# Fitting a nanobody to an acidic, partly nonpolar surface

How can a binder cover nonpolar side chains when carboxylates lie among them? Burying a nonpolar group is generally favourable, but stripping water from a charge is costly unless a polar partner replaces it. This is the problem posed by a site, built largely of β-strands, on a DUF2283 domain-containing protein from Pseudomonadota.

Target sequence: MTRPTVTYDPEVDAAYIRFSTGKVEESEEVAAGIVLDYDEEGRIVGMEVLNAREHLPPDVLEQAA

Starting nanobody (VHH): EVQLVESGGGLVQPGGSLTLSCAASGFSISGNSMAWYRQAPGKKRELVAGIGPRILTKYMDSVKGRFTISRDNAKNSVYLQMNSLRAEDTAVYYCATNVDPDDDDDDGPRKRLWGQGTLVTVSS

All structures and outcomes here come from computation, and none from measurement. Numbering runs sequentially along each chain, without an antibody scheme. Each design is made from, and compared with, the best so far, called the parent.

## S33V+R112I

How does S33V+R112I affect the thermodynamic favourability of binding?

Prediction: It goes down sharply. In the parent, binder Ser33 in CDR1 hydrogen-bonds to target Asp9, while binder Arg112 in CDR3 forms a salt bridge with that aspartate and rests against target Glu11. Neither replacement can pair with a carboxylate, a plausible cost. The variant has no reliable pose, so its contacts are unknown.

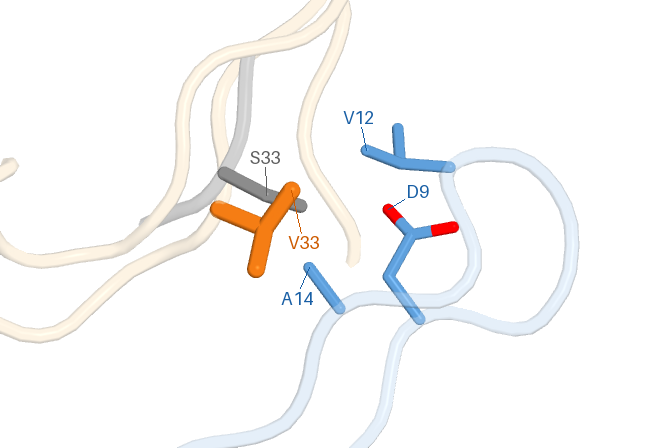
S33V near target Asp9, Val12 and Ala14, with the old side chain gray, the new one orange and target residues blue. Here and below, any dashes link polar atoms that lie close in one sampled model; some don't hold up in repeat predictions, and the text doesn't count them.

## A35V+L56Y+R112K

Does A35V+L56Y+R112K raise, lower or preserve binding?

Prediction: It lowers it greatly. Binder Leu56 in CDR2 lies against target Gly33, Val35, Glu48, Val49 and Leu50, where tyrosine may be too bulky. Binder Ala35 only grazes target Val12, and lysine at 112 keeps the charge but changes its geometry. No dependable pose emerges, and no swap can be singled out.

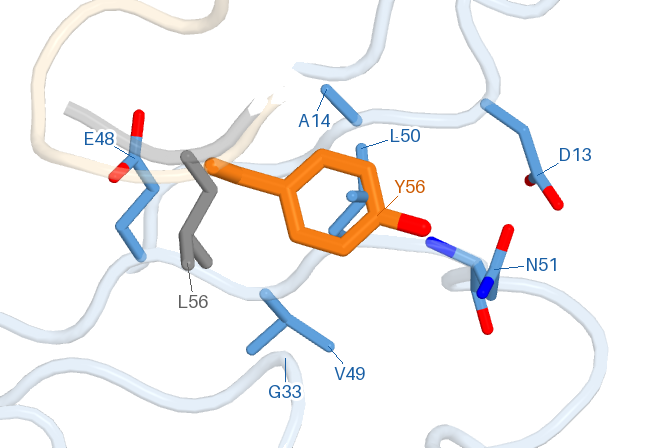
L56Y on the parent's pose, near target Gly33, Glu48 and Leu50.

## S33H+G52R+K58L

Is the S33H+G52R+K58L variant a stronger binder?

Prediction: No, it is far weaker, with an uncertain placement. Binder Lys58 in CDR2 hydrogen-bonds to the backbone of target Val12, which leucine's side chain cannot do. Larger residues at binder Ser33 and Gly52 may also crowd the interface.

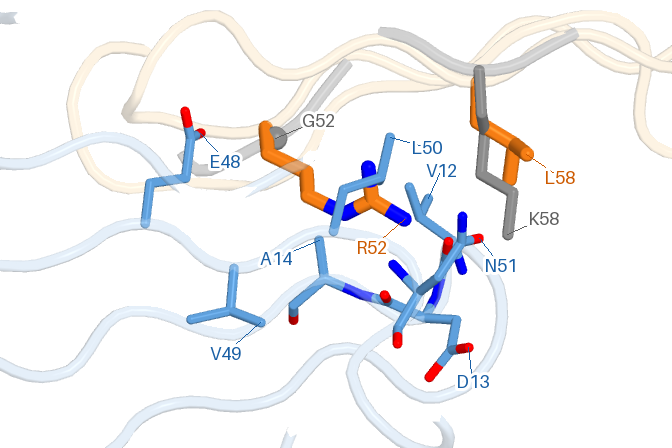
K58L and G52R on the parent's pose, near target Val12, Ala14, Glu48 and Leu50.

## I55G+K58R

What would you expect I55G+K58R to do to binding strength?

Prediction: Probably weaken it. Binder Ile55 in CDR2 covers target Val35, and glycine has no side chain to do so. Arginine retains the charge at binder position 58, but without a trustworthy pose its contribution is unclear.

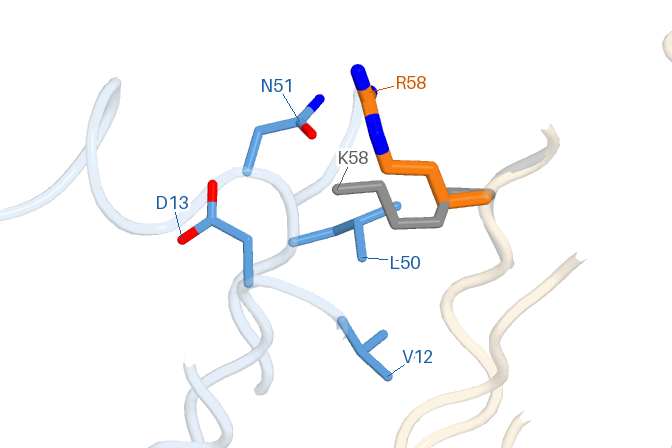
K58R on the parent's pose, near target Val12, Asp13, Leu50 and Asn51.

## I55Q+L56M

Is I55Q+L56M likely to improve, impair or maintain binding?

Prediction: It likely impairs it severely. Binder Ile55 and Leu56 both meet target Val35 and form backbone hydrogen bonds to target Glu48. Polar glutamine and flexible methionine may support this arrangement less well than branched hydrocarbons, though their contacts are unresolved.

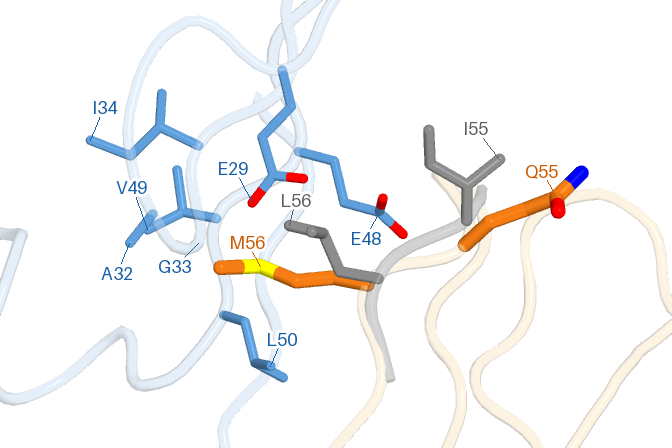
L56M and I55Q on the parent's pose, near target Glu29, Gly33, Glu48 and Leu50.

## R54Y+R112G

What happens to the favourability of binding with R54Y+R112G?

Prediction: It falls steeply. Binder Arg54 in CDR2 forms a salt bridge with target Asp37 and a hydrogen bond with target Ser27. This design removes both that arginine and the one paired with target Asp9, plausibly leaving two acidic patches uncompensated. No clear binding mode remains.

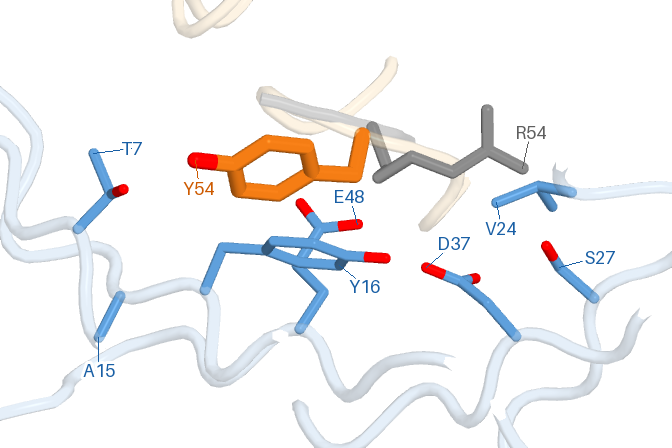
R54Y near target Tyr16, Ser27, Asp37 and Glu48.

## G52K+N98M

Does G52K+N98M raise, lower or preserve binding?

Prediction: It lowers it greatly. Binder Gly52 in CDR2 just brushes target Ala14 and Glu48, as binder Asn98 in CDR3 does target Asp9. These slight contacts do not explain the loss, and the new ones are uncertain. Lysine may simply lack room where glycine fits.

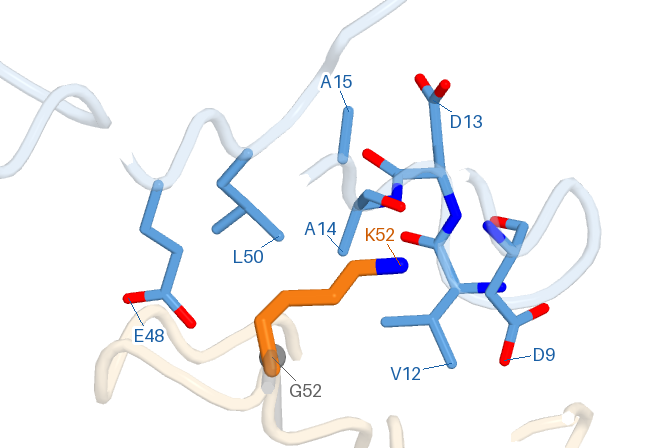
G52K on the parent's pose, near target Ala14, Glu48 and Leu50.

## R54L

Is the R54L variant a stronger binder?

Prediction: No, it is much weaker and has no settled pose. Besides making polar bonds, binder Arg54 lies against target Tyr16, Val24 and Glu48. Leucine offers nonpolar surface but no charge or side-chain donor, so this lone swap suggests that hydrophobicity is insufficient here.

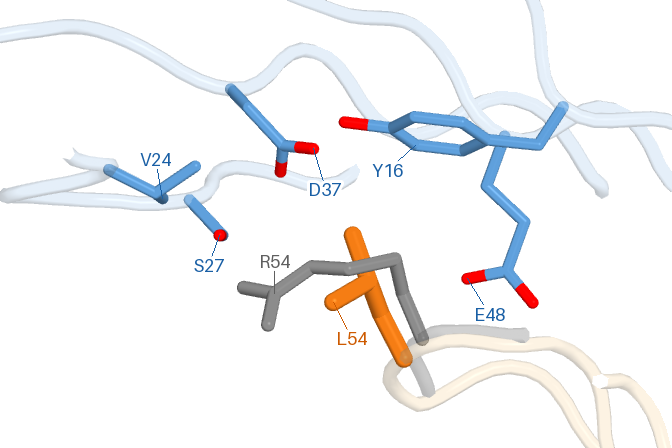
R54L near target Tyr16, Val24, Ser27 and Asp37.

## R54I

Does R54I do anything to binding at all?

Prediction: Yes, it weakens it greatly, again leaving the placement uncertain. Isoleucine branches differently from leucine but is equally unable to bond with target Ser27 and Asp37. Arginine's reach and charged tip appear to matter.

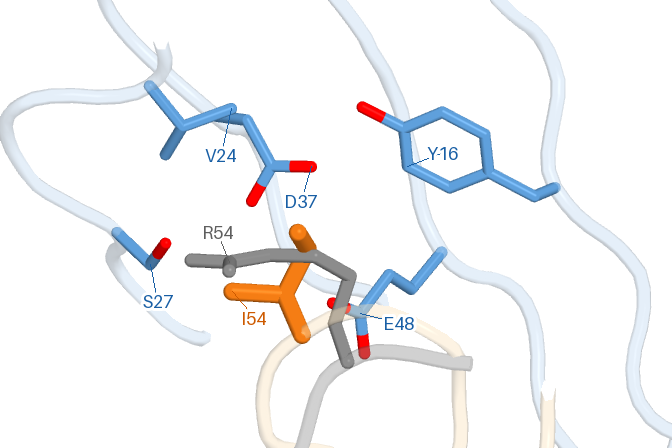
R54I near target Tyr16, Ser27, Asp37 and Glu48.

## G52H+L56K

What would you expect G52H+L56K to do to binding strength?

Prediction: Probably weaken it a great deal. Histidine adds a ring where binder Gly52 approaches target Ala14, and lysine brings a charge to the largely nonpolar seat of binder Leu56. Either could be responsible, and no reliable structure distinguishes them.

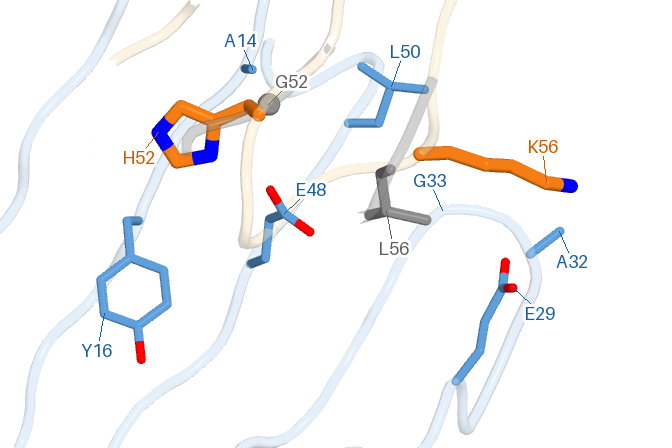
L56K and G52H on the parent's pose, near target Ala14, Gly33, Glu48 and Leu50.

## R54H+I55T

Is R54H+I55T likely to improve, impair or maintain binding?

Prediction: It likely impairs it severely. Histidine, shorter and mostly neutral, seems a poor substitute for arginine opposite target Asp37. Threonine offers target Val35 less hydrocarbon than isoleucine does. The variant's own contacts cannot be assigned.

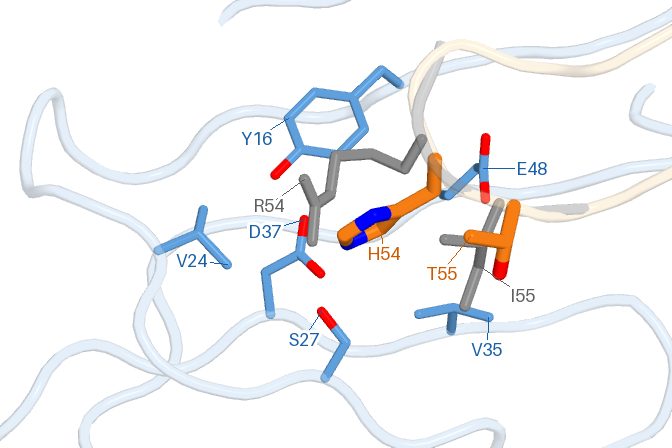
R54H and I55T on the parent's pose, near target Ser27, Val35 and Asp37.

## I55G

How does I55G alone affect the favourability of binding?

Prediction: It goes down sharply, with no dependable pose. Glycine gives up the packing against target Val35 and may loosen the backbone that bonds to target Glu48. The milder loss with I55G+K58R hints that arginine at binder position 58 partly compensates.

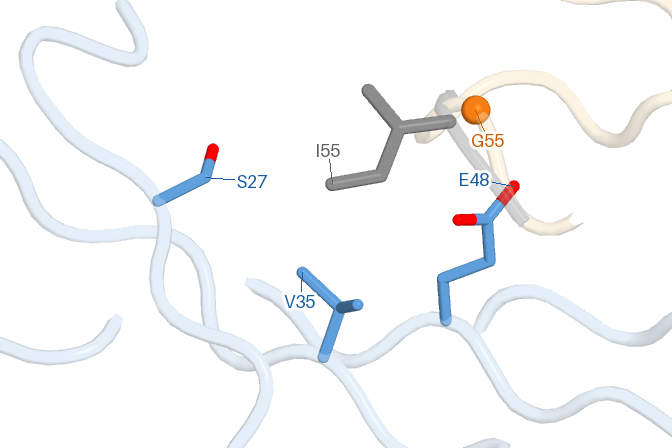
I55G on the parent's pose, near target Ser27, Val35 and Glu48.

## N98L

Does N98L raise, lower or preserve binding?

Prediction: It raises it greatly, and this design replaces the start as parent. Binder Leu98 rests against target Asp9, which asparagine scarcely reaches. Binder Arg110 gains a hydrogen bond to the backbone of target Tyr8, and binder Ser33 trades its hydrogen bond to Asp9 for packing against target Val12. Binder Leu56 loses touch with target Val49. A better seating of CDR3 may outweigh these losses.

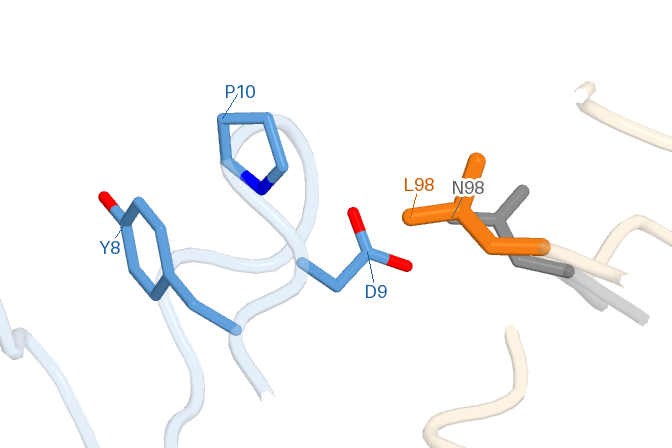
N98L near target Tyr8, Asp9 and Pro10.

## P53V

Is the P53V variant a stronger binder?

Prediction: No, it binds about as well, and the swap is not kept. Like proline, binder Val53 in CDR2 touches target Tyr16, but it exchanges packing against target Glu48 for a backbone hydrogen bond. Binder Ser33 regains its hydrogen bond to target Asp9 while losing packing there and at target Val12. The changes seem to cancel.

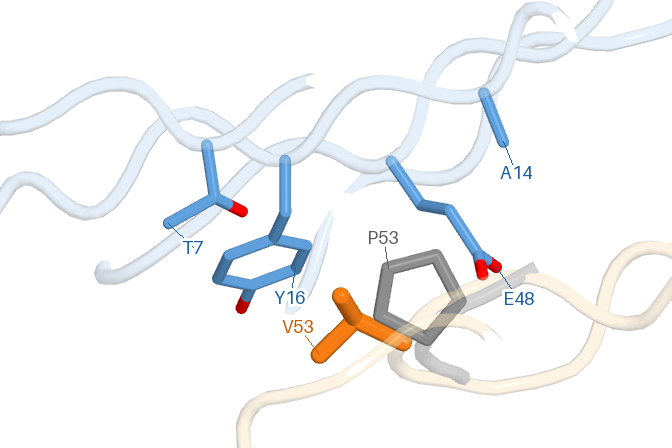
P53V near target Thr7, Tyr16 and Glu48.

## S33I+M34I+G52K

Does S33I+M34I+G52K do anything to binding at all?

Prediction: Yes, it weakens it greatly and leaves the pose unresolved. In the parent, binder Ser33 meets target Asp9 and Val12, while binder Met34 only skims the latter. Every design that enlarges binder Gly52 fares badly, which suggests crowding, although none changes it alone.

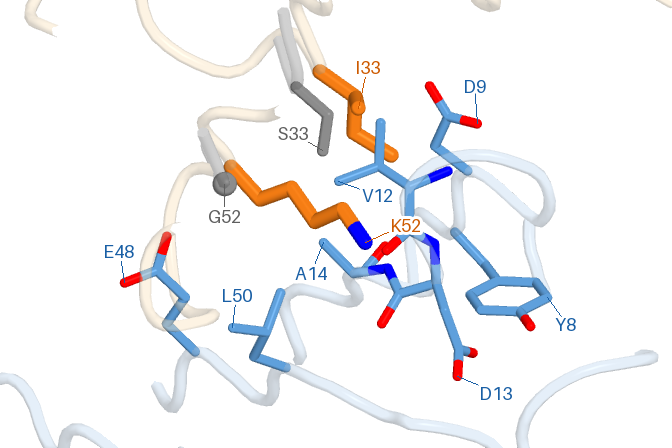
S33I and G52K on the parent's pose, near target Asp9, Val12, Ala14 and Glu48.

## G52S+L56N+K58Y

What would you expect G52S+L56N+K58Y to do to binding strength?

Prediction: Probably weaken it a great deal. Asparagine puts a polar amide where binder Leu56 meets target Val35 and Leu50. Tyrosine removes the amine of binder Lys58, which in this parent bonds to target Asn51 and the Val12 backbone. With these changes and no clear pose, serine's effect cannot be judged.

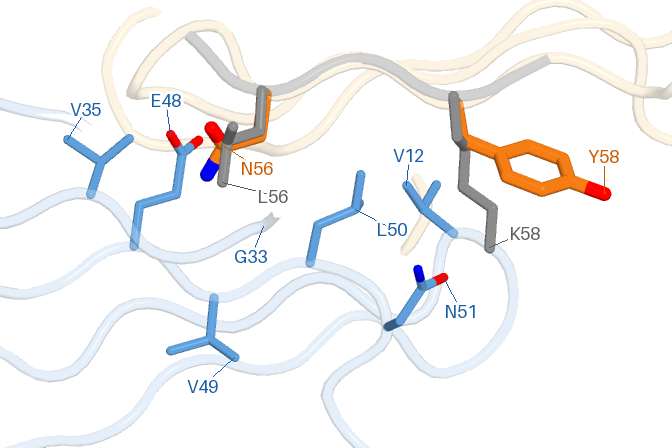
K58Y and L56N on the parent's pose, near target Val12, Val35, Leu50 and Asn51.

## K58R+R110K

Is K58R+R110K likely to improve, impair or maintain binding?

Prediction: It likely improves it, and both swaps pass into the parent. Binder Arg58 keeps lysine's contacts with target Val12, Leu50 and Asn51, and binder Leu56 regains target Val49. Binder Lys110 makes no lasting contact, giving up arginine's bonds to the backbones of target Tyr8 and Ala65. The contacts do not readily explain the gain, though arginine's broader tip may suit position 58.

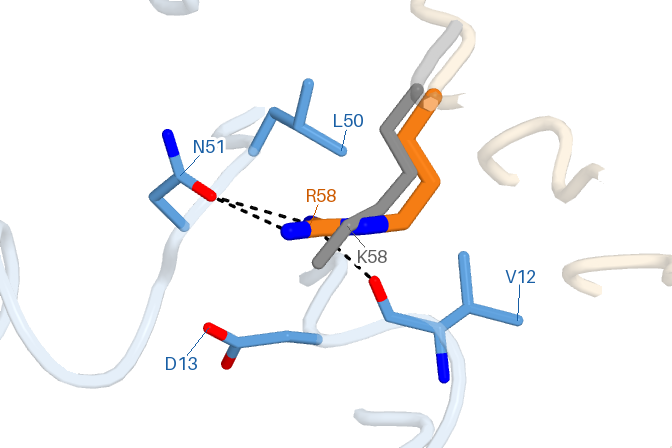
K58R near target Val12, Asp13, Leu50 and Asn51.

## S33I+P53V+K110R

How does S33I+P53V+K110R affect the favourability of binding?

Prediction: It goes up, and all three swaps are kept. Binder Ile33 extends serine's packing against target Asp9 and Val12 to Thr7, Tyr8 and Ala14. Binder Val53 meets target Thr7 and Tyr16 and bonds through its backbone to target Glu48, while binder Arg110 recovers the bond to the backbone of target Tyr8. Elsewhere, binder framework Leu47 reaches target Val12, and binder Arg58 adds a bond to the backbone of target Asp13. Fuller coverage may explain the gain, but the credit belongs to the combination.

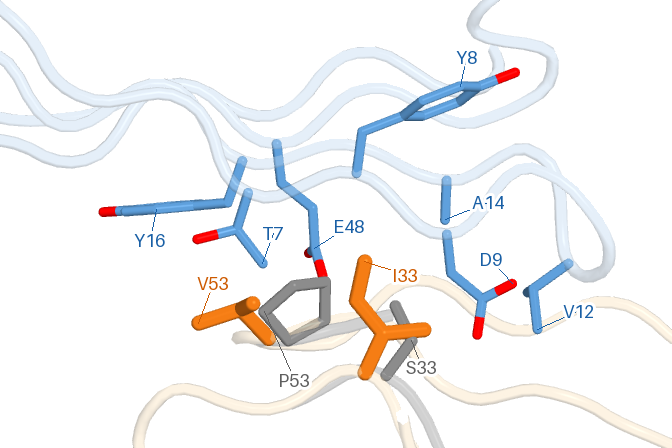
S33I and P53V near target Thr7, Asp9, Val12, Tyr16 and Glu48.

## What this target wants

The best design carries S33I+P53V+K58R+N98L and is predicted to bind far better than the start, through a confidently modelled interface.

Final sequence: EVQLVESGGGLVQPGGSLTLSCAASGFSISGNIMAWYRQAPGKKRELVAGIGVRILTRYMDSVKGRFTISRDNAKNSVYLQMNSLRAEDTAVYYCATLVDPDDDDDDGPRKRLWGQGTLVTVSS

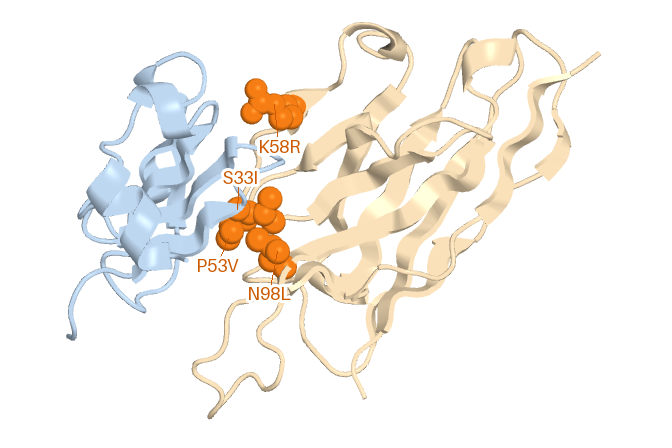
The whole final complex, with the target pale blue, the binder pale orange and side chains that differ from the start as orange spheres.

The predictions favor a CDR2 whose backbone at positions 53 to 56 hydrogen-bonds to target Glu48. Binder Arg54 supplies a long, charged side chain for target Ser27 and Asp37, while branched, nonpolar Ile55 and Leu56 cover the patch around target Val35. Single swaps support the need for Arg54 and Ile55, and the benefit of Leu98 in CDR3.

With less direct evidence, they favor branched hydrocarbons at binder positions 33 and 53, and arginines at 58 and 110 to meet the target's backbone. Binder Arg112 pairs with target Asp9 and Glu11, and binder Tyr37 also bonds to that glutamate.

They disfavor replacing binder Arg54 with uncharged residues or stripping away the side chain of Ile55. Designs that enlarge binder Gly52, or replace Leu56 or Arg112, also fare poorly, though always in company with other swaps.